The target is a Panacea domain-containing protein from Lactobacillaceae, annotated as similar to the antitoxin SocA. Its binding site combines helical surface with several loops and offers a mixture of aromatic, aliphatic, polar and charged groups.

Target sequence: MVKYSYNDVADWFLVEGKGKISPKKLQKLVYYAYAWVLTLLNDSSEELNIRLFDDAKFEAWVHGPVLRDLHAEYASYGFENIEEPKEQPEFVEDIQDILEQVWEVYGNYSADQLESMTHQEKPWRNARKDLSPLDSSSTLIDDRDIFNCYIQRVG

The starting design was an 89-residue minibinder: ELDLEDEGYDKDTATILYSKYTESQIKEIVKFLLRNIRHGKGNTDDYQSILVDIMEFLWKKSKYKTLKEFKKWWDKYIEEVDKEVEEEE

Predicted complex (target, then binder):
């Protein structure tokens, strides 16, 4: 698979969202894109050879799955929409199809709805199992947990 | 085709989490966050993001028409709370 950066995925959603994407919502959309590529393009949790990107890893923050460097890049926007011009990156057909489906399914949820959804899923919960709701964390979310969670949703 | 769960969530997380607290209790949470950020304890970026949630919650409850006007109040509020944290140390 052609190797992409997490920033390529983020830029794609920023363009697709037409200026209506907050930093919190961006993180969740990138997470769902990563999760579905991981699930749909690999055959088993024992051999996760295909990843949408490998230059960043999701941490289990209070706000759900977060890429730290992506957070730092857009933190100055607070809860407001990111209004930066971006060129939409090109992805191979299989990835492009998955990104479009992720946008269709998740793009109309609010940032808080998406965050709440990730709080109810095992990948985030497993990474925070000994923490109280407001305890901060940098614990990495396990890709095998992501695959095992999302494979159950494949028809 | 993706087979996705529909959780039906409509609620603003910041509103749900903070709606039951008094102003005094919110202030204690802000003090906790500022103290940890000041001392580099834990994931301070995560704590900063919680402050953003509290700012949004308080703005939605306020009578300020714009975020720009509210942020002037918020900056003063944070400055005052931060001074209290410093004095308690």
């Amino acid at each position: 698979m052609v190797k992409y950066s997490y920033n390529d995925v983020a830029d794609w959603f920023l363009v697709e969202g037409k200026g209506k994407i907050s930093p919190k919502k961006l993180q969740k959309l990138v997470y769902y894109a990563y999760a579905w590529v991981l699930t749909l393009l690999n055959d088993s949790s024992e051999e996760l050879n295909i990843r949408l990107f490998d230059d960043a890893k999701f941490e289990a923050w209070v706000h759900g799955p977060v890429l730290r460097d992506l957070h730092a890049e857009y933190a100055s926007y607070g809860f407001e929409n990111i209004e930066e011009p971006k060129e939409q990156p090109e992805f191979v057909e299989d990835i492009q199809d998955i990104l479009e489906q992720v946008w269709e399914v998740y793009g109309n949820y609010s940032a808080d709805q998406l965050e709440s959804m990730t709080h109810q899923e095992k990948p985030w919960r497993n990474a925070r199992k000994d923490l109280s709701p407001l305890d901060s964390s940098s614990t990495l979310i396990d890709d095998r947990d992501i695959f095992n969670c999302y494979i159950q949703r494949v028809g | 085709e993706l087979d996705l769960e529909d959780e039906g969530y409509d609620k603003d997380t910041a509103t749900i989490l903070y709606s039951k607290y008094t102003e005094s209790q919110i202030k204690e949470i802000v003090k906790f966050l500022l103290r940890n950020i000041r001392h580099g304890k834990g994931n301070t970026d995560d704590y900063q993001s919680i402050l953003v949630d509290i700012m949004e919650f308080l703005w939605k409850k306020s009578k300020y028409k714009t975020l720009k006007e509210f942020k002037k109040w918020w900056d003063k509020y944070i400055e005052e709370v931060d001074k209290e944290v410093e004095e308690e140390e």

The binder's second helix initially lay across target residues W61, V62, H63 and F79, with the preceding loop beside target S136 and S137. All structures and effects described here were computed, and none was measured. Each mutant was compared with the template, the best design up to that point, which was at first the starting sequence.

The first mutant carried D53R, in the second helix. The aspartate had formed a salt bridge with target K24 and rested against H63, although it also lay near the like-charged E115. The edit was predicted to destabilize the complex severely, and no reliable binding arrangement emerged. Reversing the charge probably turned attraction to K24 into repulsion, outweighing any benefit near E115.

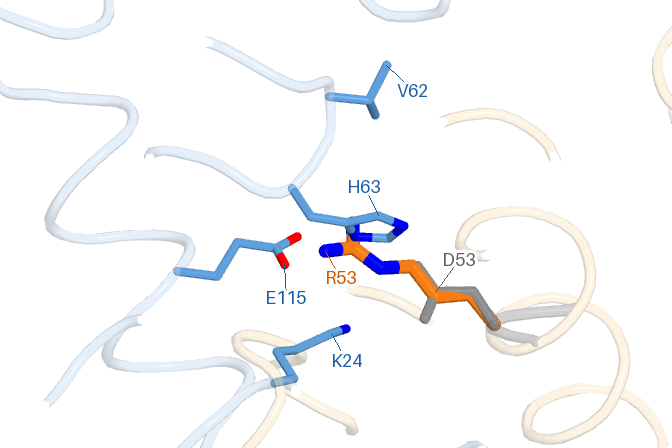
D53R laid onto the template's pose near target K24, V62, H63 and E115, with the old side chain gray, the new one orange and target residues blue. Each close-up shows one of several predicted models, with close polar atoms joined by dashes; the text follows the consensus of the predictions, so the two can differ.

D3W changed the binder's N-terminal loop, where the aspartate touched target R153 and the two backbones shared a hydrogen bond. The modelled interaction became much weaker, leaving the binder's placement uncertain. Tryptophan can make the same backbone bond in principle, so its bulk or the loss of negative charge beside the arginine may have been responsible.

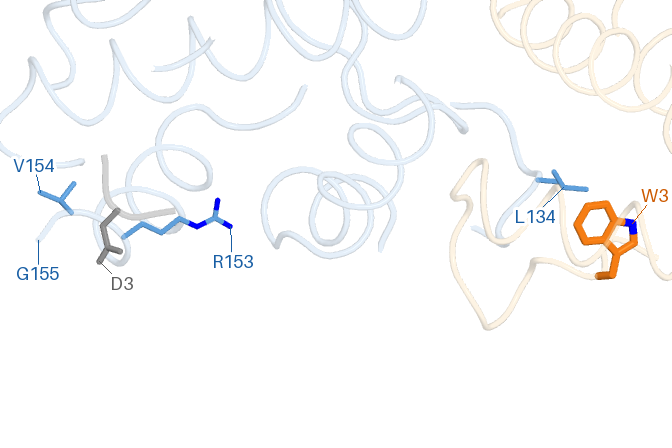
D3W laid onto the template's pose, with target L134, R153, V154 and G155.

Next came E56Y, replacing a second-helix glutamate that lay against target F79 and near the like-charged D112. This was predicted to impair binding greatly, and the mutant could not be placed with confidence. Pairing aromatic rings can be favorable, but a rigid ring may not have fitted where the flexible glutamate did.

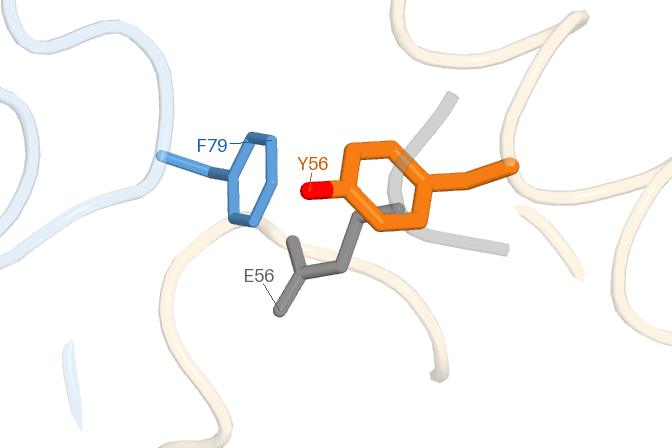
E56Y beside target F79.

D46S shortened a second-helix residue that nestled among target W61, V62 and S136 and hydrogen-bonded to the V62 backbone. A large loss of complex stability was predicted, with no dependable pose. Serine was perhaps too small either to fill the space or to reach that backbone.

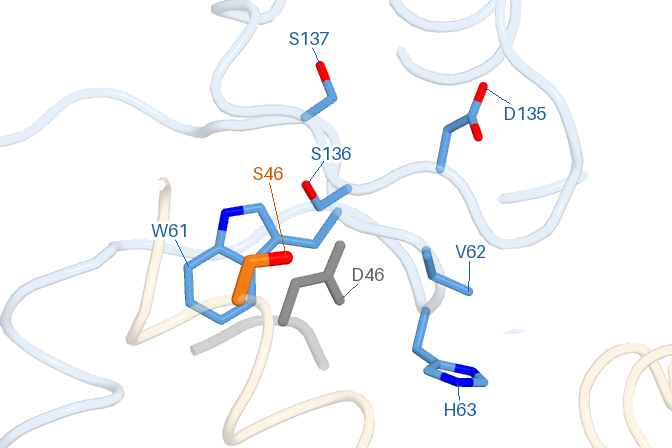
D46S with target W61, V62, H63 and D135 to S137.

D46I put a branched hydrocarbon in place of the same aspartate, with its bond to target V62. Predicted binding was essentially unchanged, and the template was retained. Isoleucine touched target W61 and S136 but not V62. Binder S49 gained contact with target W61 and binder I50 with target L134, while binder N43 exchanged target W61 and S137 for closer contact with S136. New packing seems to have offset the missing hydrogen bonds.

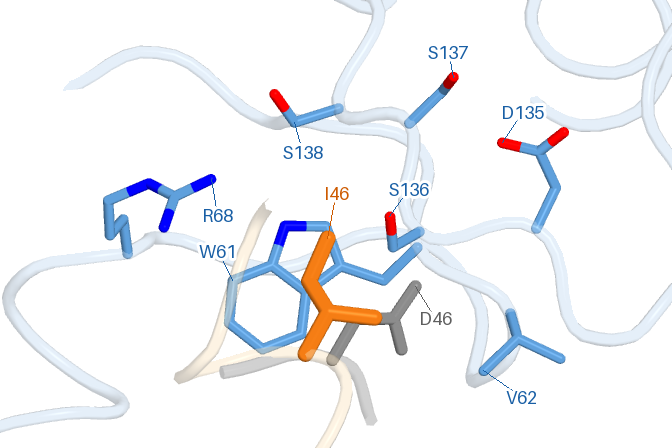
D46I with target W61, V62, R68 and D135 to S138.

S49P altered a second-helix serine whose backbone hydrogen-bonded to target H63. The modelled interaction got weaker, and the binder had no well-defined position. Proline lacks a backbone amide hydrogen and tends to bend helices, so it probably disturbed the geometry facing H63.

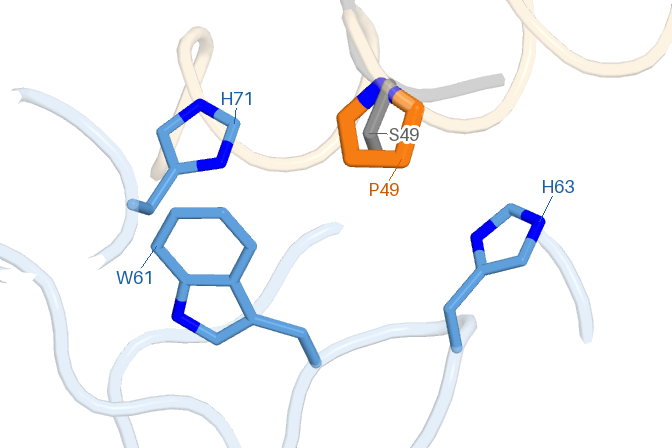
S49P near target W61, H63 and H71.

N43L lay in the loop before the second helix. The asparagine had touched target W61 and S137 and made hydrogen bonds to R68 and the S137 backbone, while its own backbone bonded to S136. The edit was predicted to impair binding severely, and no trustworthy pose was found. Leucine is similar in size but has no polar side-chain atoms, which suggests that the amide's hydrogen bonds mattered here.

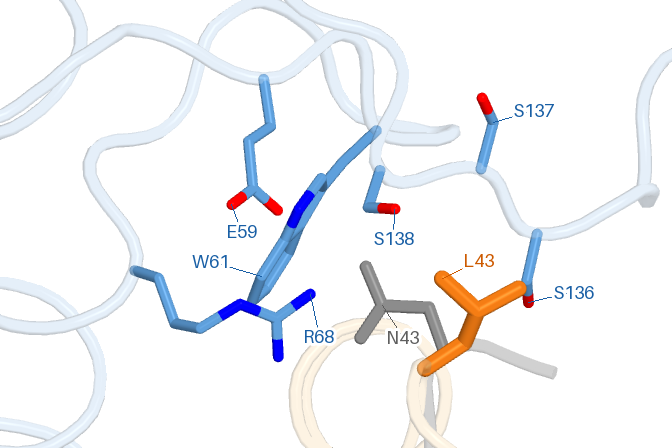
N43L among target E59, W61, R68 and S136 to S138.

F32Y added a hydroxyl to a first-helix phenylalanine that had no consistent contact with the target. It was predicted to stabilize the complex, and this mutant became the template. The tyrosine leaned against target L134 and hydrogen-bonded to both its backbone and D135, while binder Y47 gained a bond to the target's S136 backbone. The hydroxyl apparently bridged a gap to this loop while preserving the existing ring.

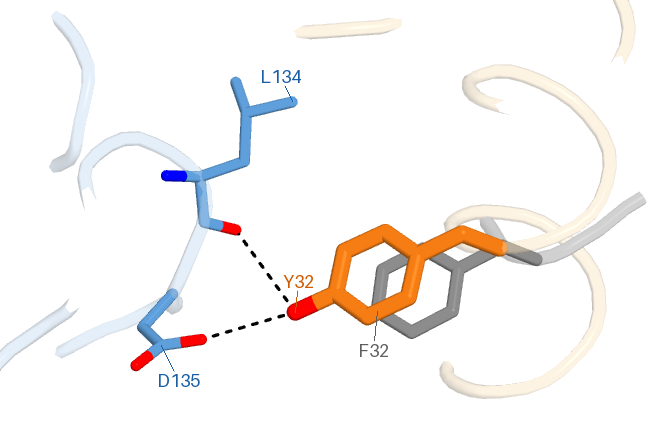
F32Y beside target L134 and D135.

On that template, M55P replaced a second-helix methionine that rested on target F79. Binding was predicted to be impaired. The proline made no lasting contact and the binder shifted, with its V52 and W59 leaving target F79 and its L67 leaving target E80. New contacts, from binder Y18 to target H63 and binder S49 to target W61, did not compensate. Proline probably distorted the stretch of helix that cradled F79.

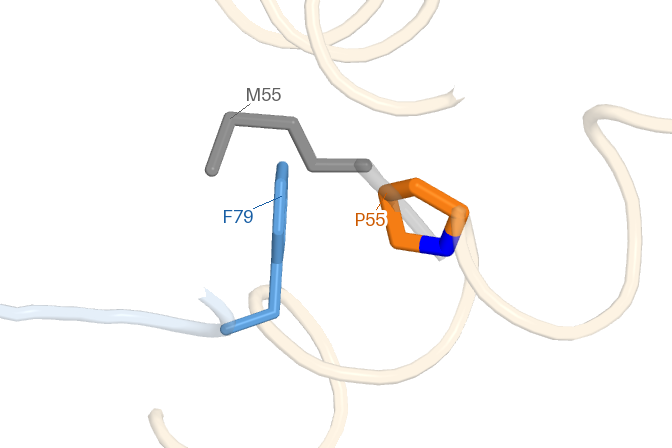
M55P near target F79.

M55K exchanged the same methionine beside target F79 for lysine. The modelled interaction grew much stronger, and the edit joined F32Y in the template. Lysine kept the F79 contact, plausibly through its long hydrocarbon stem. The binder also moved, so that its D10 and K11 backbones bonded to target S116 and its T13 touched target V62. Binder Y32 lost its bond to target D135, binder Y47 its bond to the target's S136 backbone, and binder D53 its packing against target H63. Repositioning may have supplied the gain, since the lysine's own contact did not explain it.

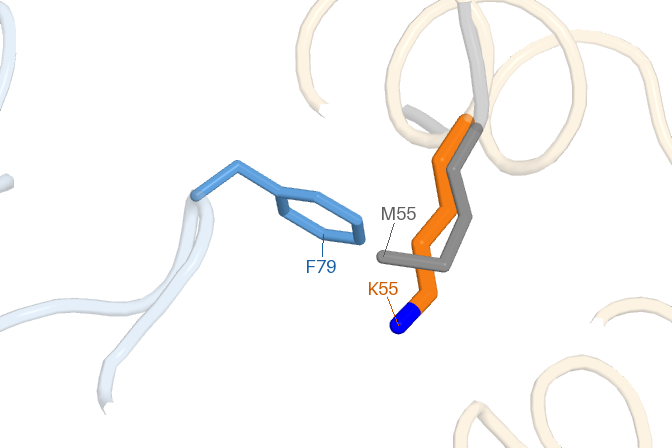
M55K beside target F79.

D46N neutralized the binder aspartate among target W61, V62 and S136, which by now bonded to the backbones of both V62 and S137. This was predicted to destabilize the complex greatly. Asparagine kept the V62 bond and touched W61 and S136, but lost the S137 bond. The pose shifted, and despite gains at target H63 and M117, binder D10 parted from target S116 and binder T13 from target V62 and E115. An amide may be a poorer partner than a carboxylate for this backbone. Charge alone is an incomplete explanation, because isoleucine had been tolerated on the earlier template.

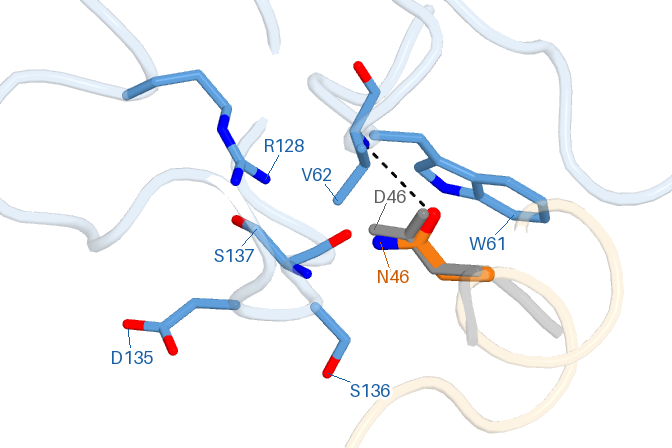
D46N with target W61, V62, R128 and D135 to S137.

A14G removed the methyl group from an N-terminal loop alanine that had no stable target contact. The edit was predicted to improve binding and was carried forward with F32Y and M55K. The glycine backbone hydrogen-bonded to target H119, and the pose changed again. Binder E5 bonded to target S132, binder Y9 met target P133, and binder T13 took over from D10 and K11 in bonding to target S116. Binder D12 also moved away from the like-charged target D112. Glycine's backbone freedom probably let the loop settle more comfortably.

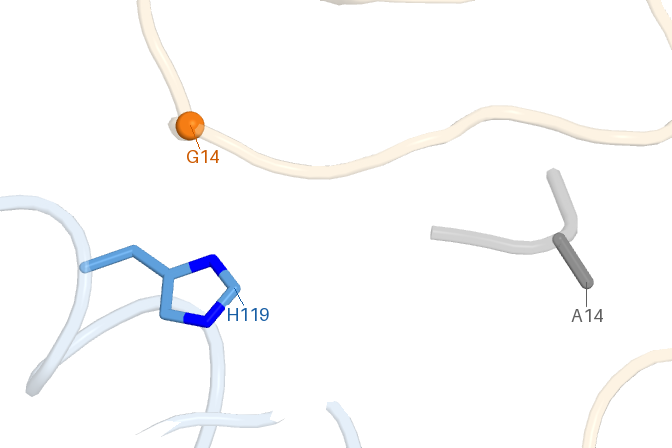
A14G near target H119, with the old binder laid onto the new pose.

K71R changed a third-helix lysine that formed a salt bridge with target E80. The modelled interaction stayed about as strong, so the edit was not kept. Arginine preserved the bridge, and binder I16 gained a contact with target P133. Either positive side chain appeared adequate.

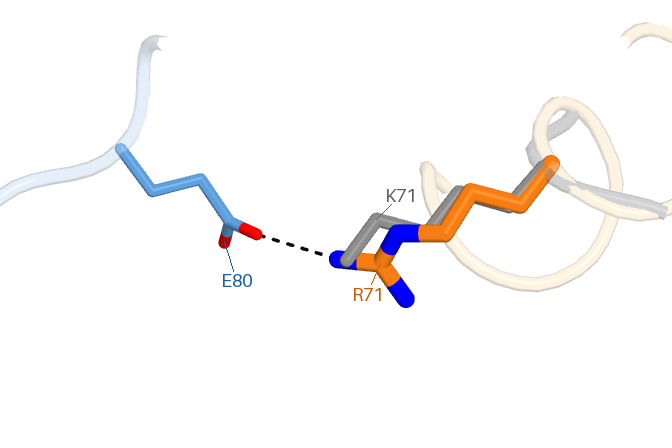
K71R beside target E80.

K11D reversed a charge in the N-terminal loop, where the lysine only grazed target R125. Predicted binding hardly changed, and the template stood. The aspartate found no regular partner, although binder I16 again touched target P133. This side chain was probably too peripheral for its charge to matter.

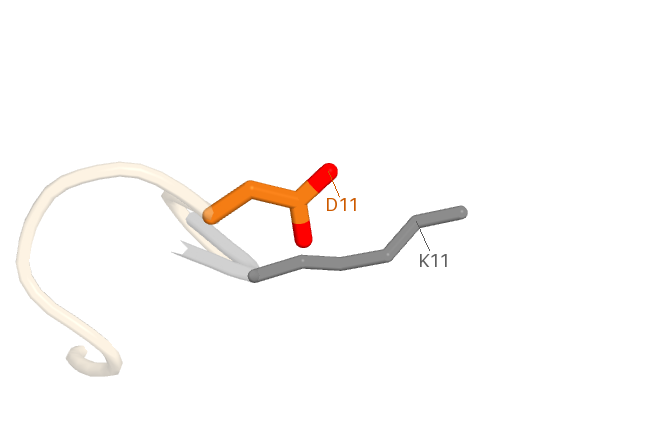
K11D, with no target residue close enough to be drawn.

E56F placed phenylalanine where the binder's glutamate lay against target F79. It was predicted to destabilize the complex severely, and no convincing pose was obtained. Tyrosine had fared similarly, so the difficulty was probably the shared ring or the loss of glutamate, rather than the hydroxyl.

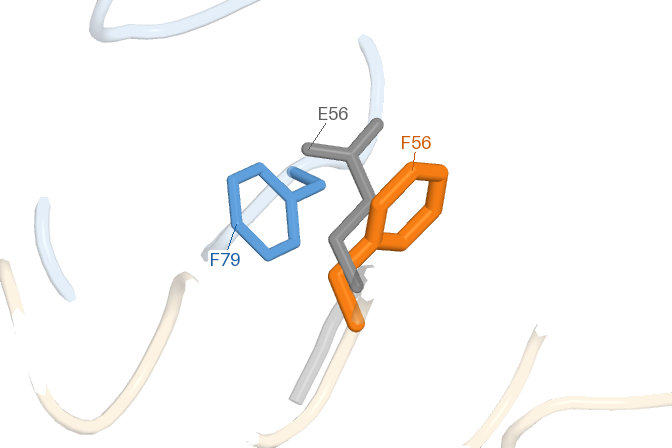
E56F beside target F79.

The best design overall combined F32Y, M55K and A14G. It had a confidently modelled interface and was predicted to bind far better than the starting design.

Final sequence: ELDLEDEGYDKDTGTILYSKYTESQIKEIVKYLLRNIRHGKGNTDDYQSILVDIKEFLWKKSKYKTLKEFKKWWDKYIEEVDKEVEEEE

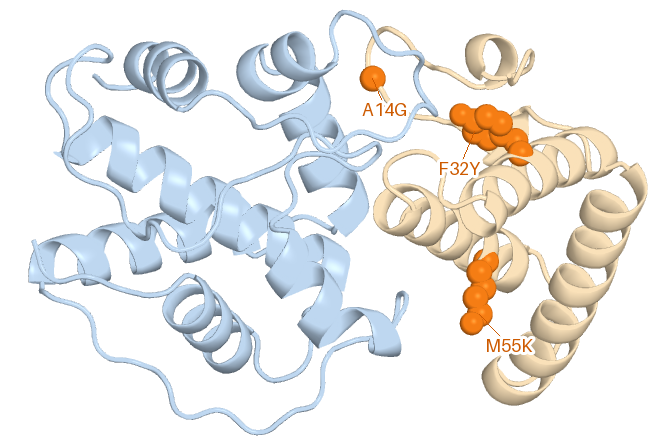
The whole final complex, with the target pale blue, the binder pale orange and the side chains that differ from the start shown as orange spheres.

The predictions favored an unbroken second helix spanning the target from W61 to F79, flanked by hydrogen bonds to the target's loops. Binder N43 and D46 anchored one end at target W61, V62 and S136 to S138. Position 43 favored a polar amide over leucine, and position 46 favored aspartate, with isoleucine a comparable alternative on the starting design. Binder D53 supplied a negative charge opposite target K24. At the other end, binder V52, K55, E56 and W59 surrounded target F79, with long, flexible side chains preferred at 55 and 56, while lysine or arginine at binder position 71 paired with target E80.

Outside that helix, the models favored a tyrosine at binder position 32 to reach the target's L134 backbone and a glycine at 14 beside target H119, whereas the charge at 11 mattered little. They argued against proline at binder positions 49 and 55, aromatic rings at 56, arginine at 53, serine or asparagine at 46 and, on the starting design, tryptophan at 3.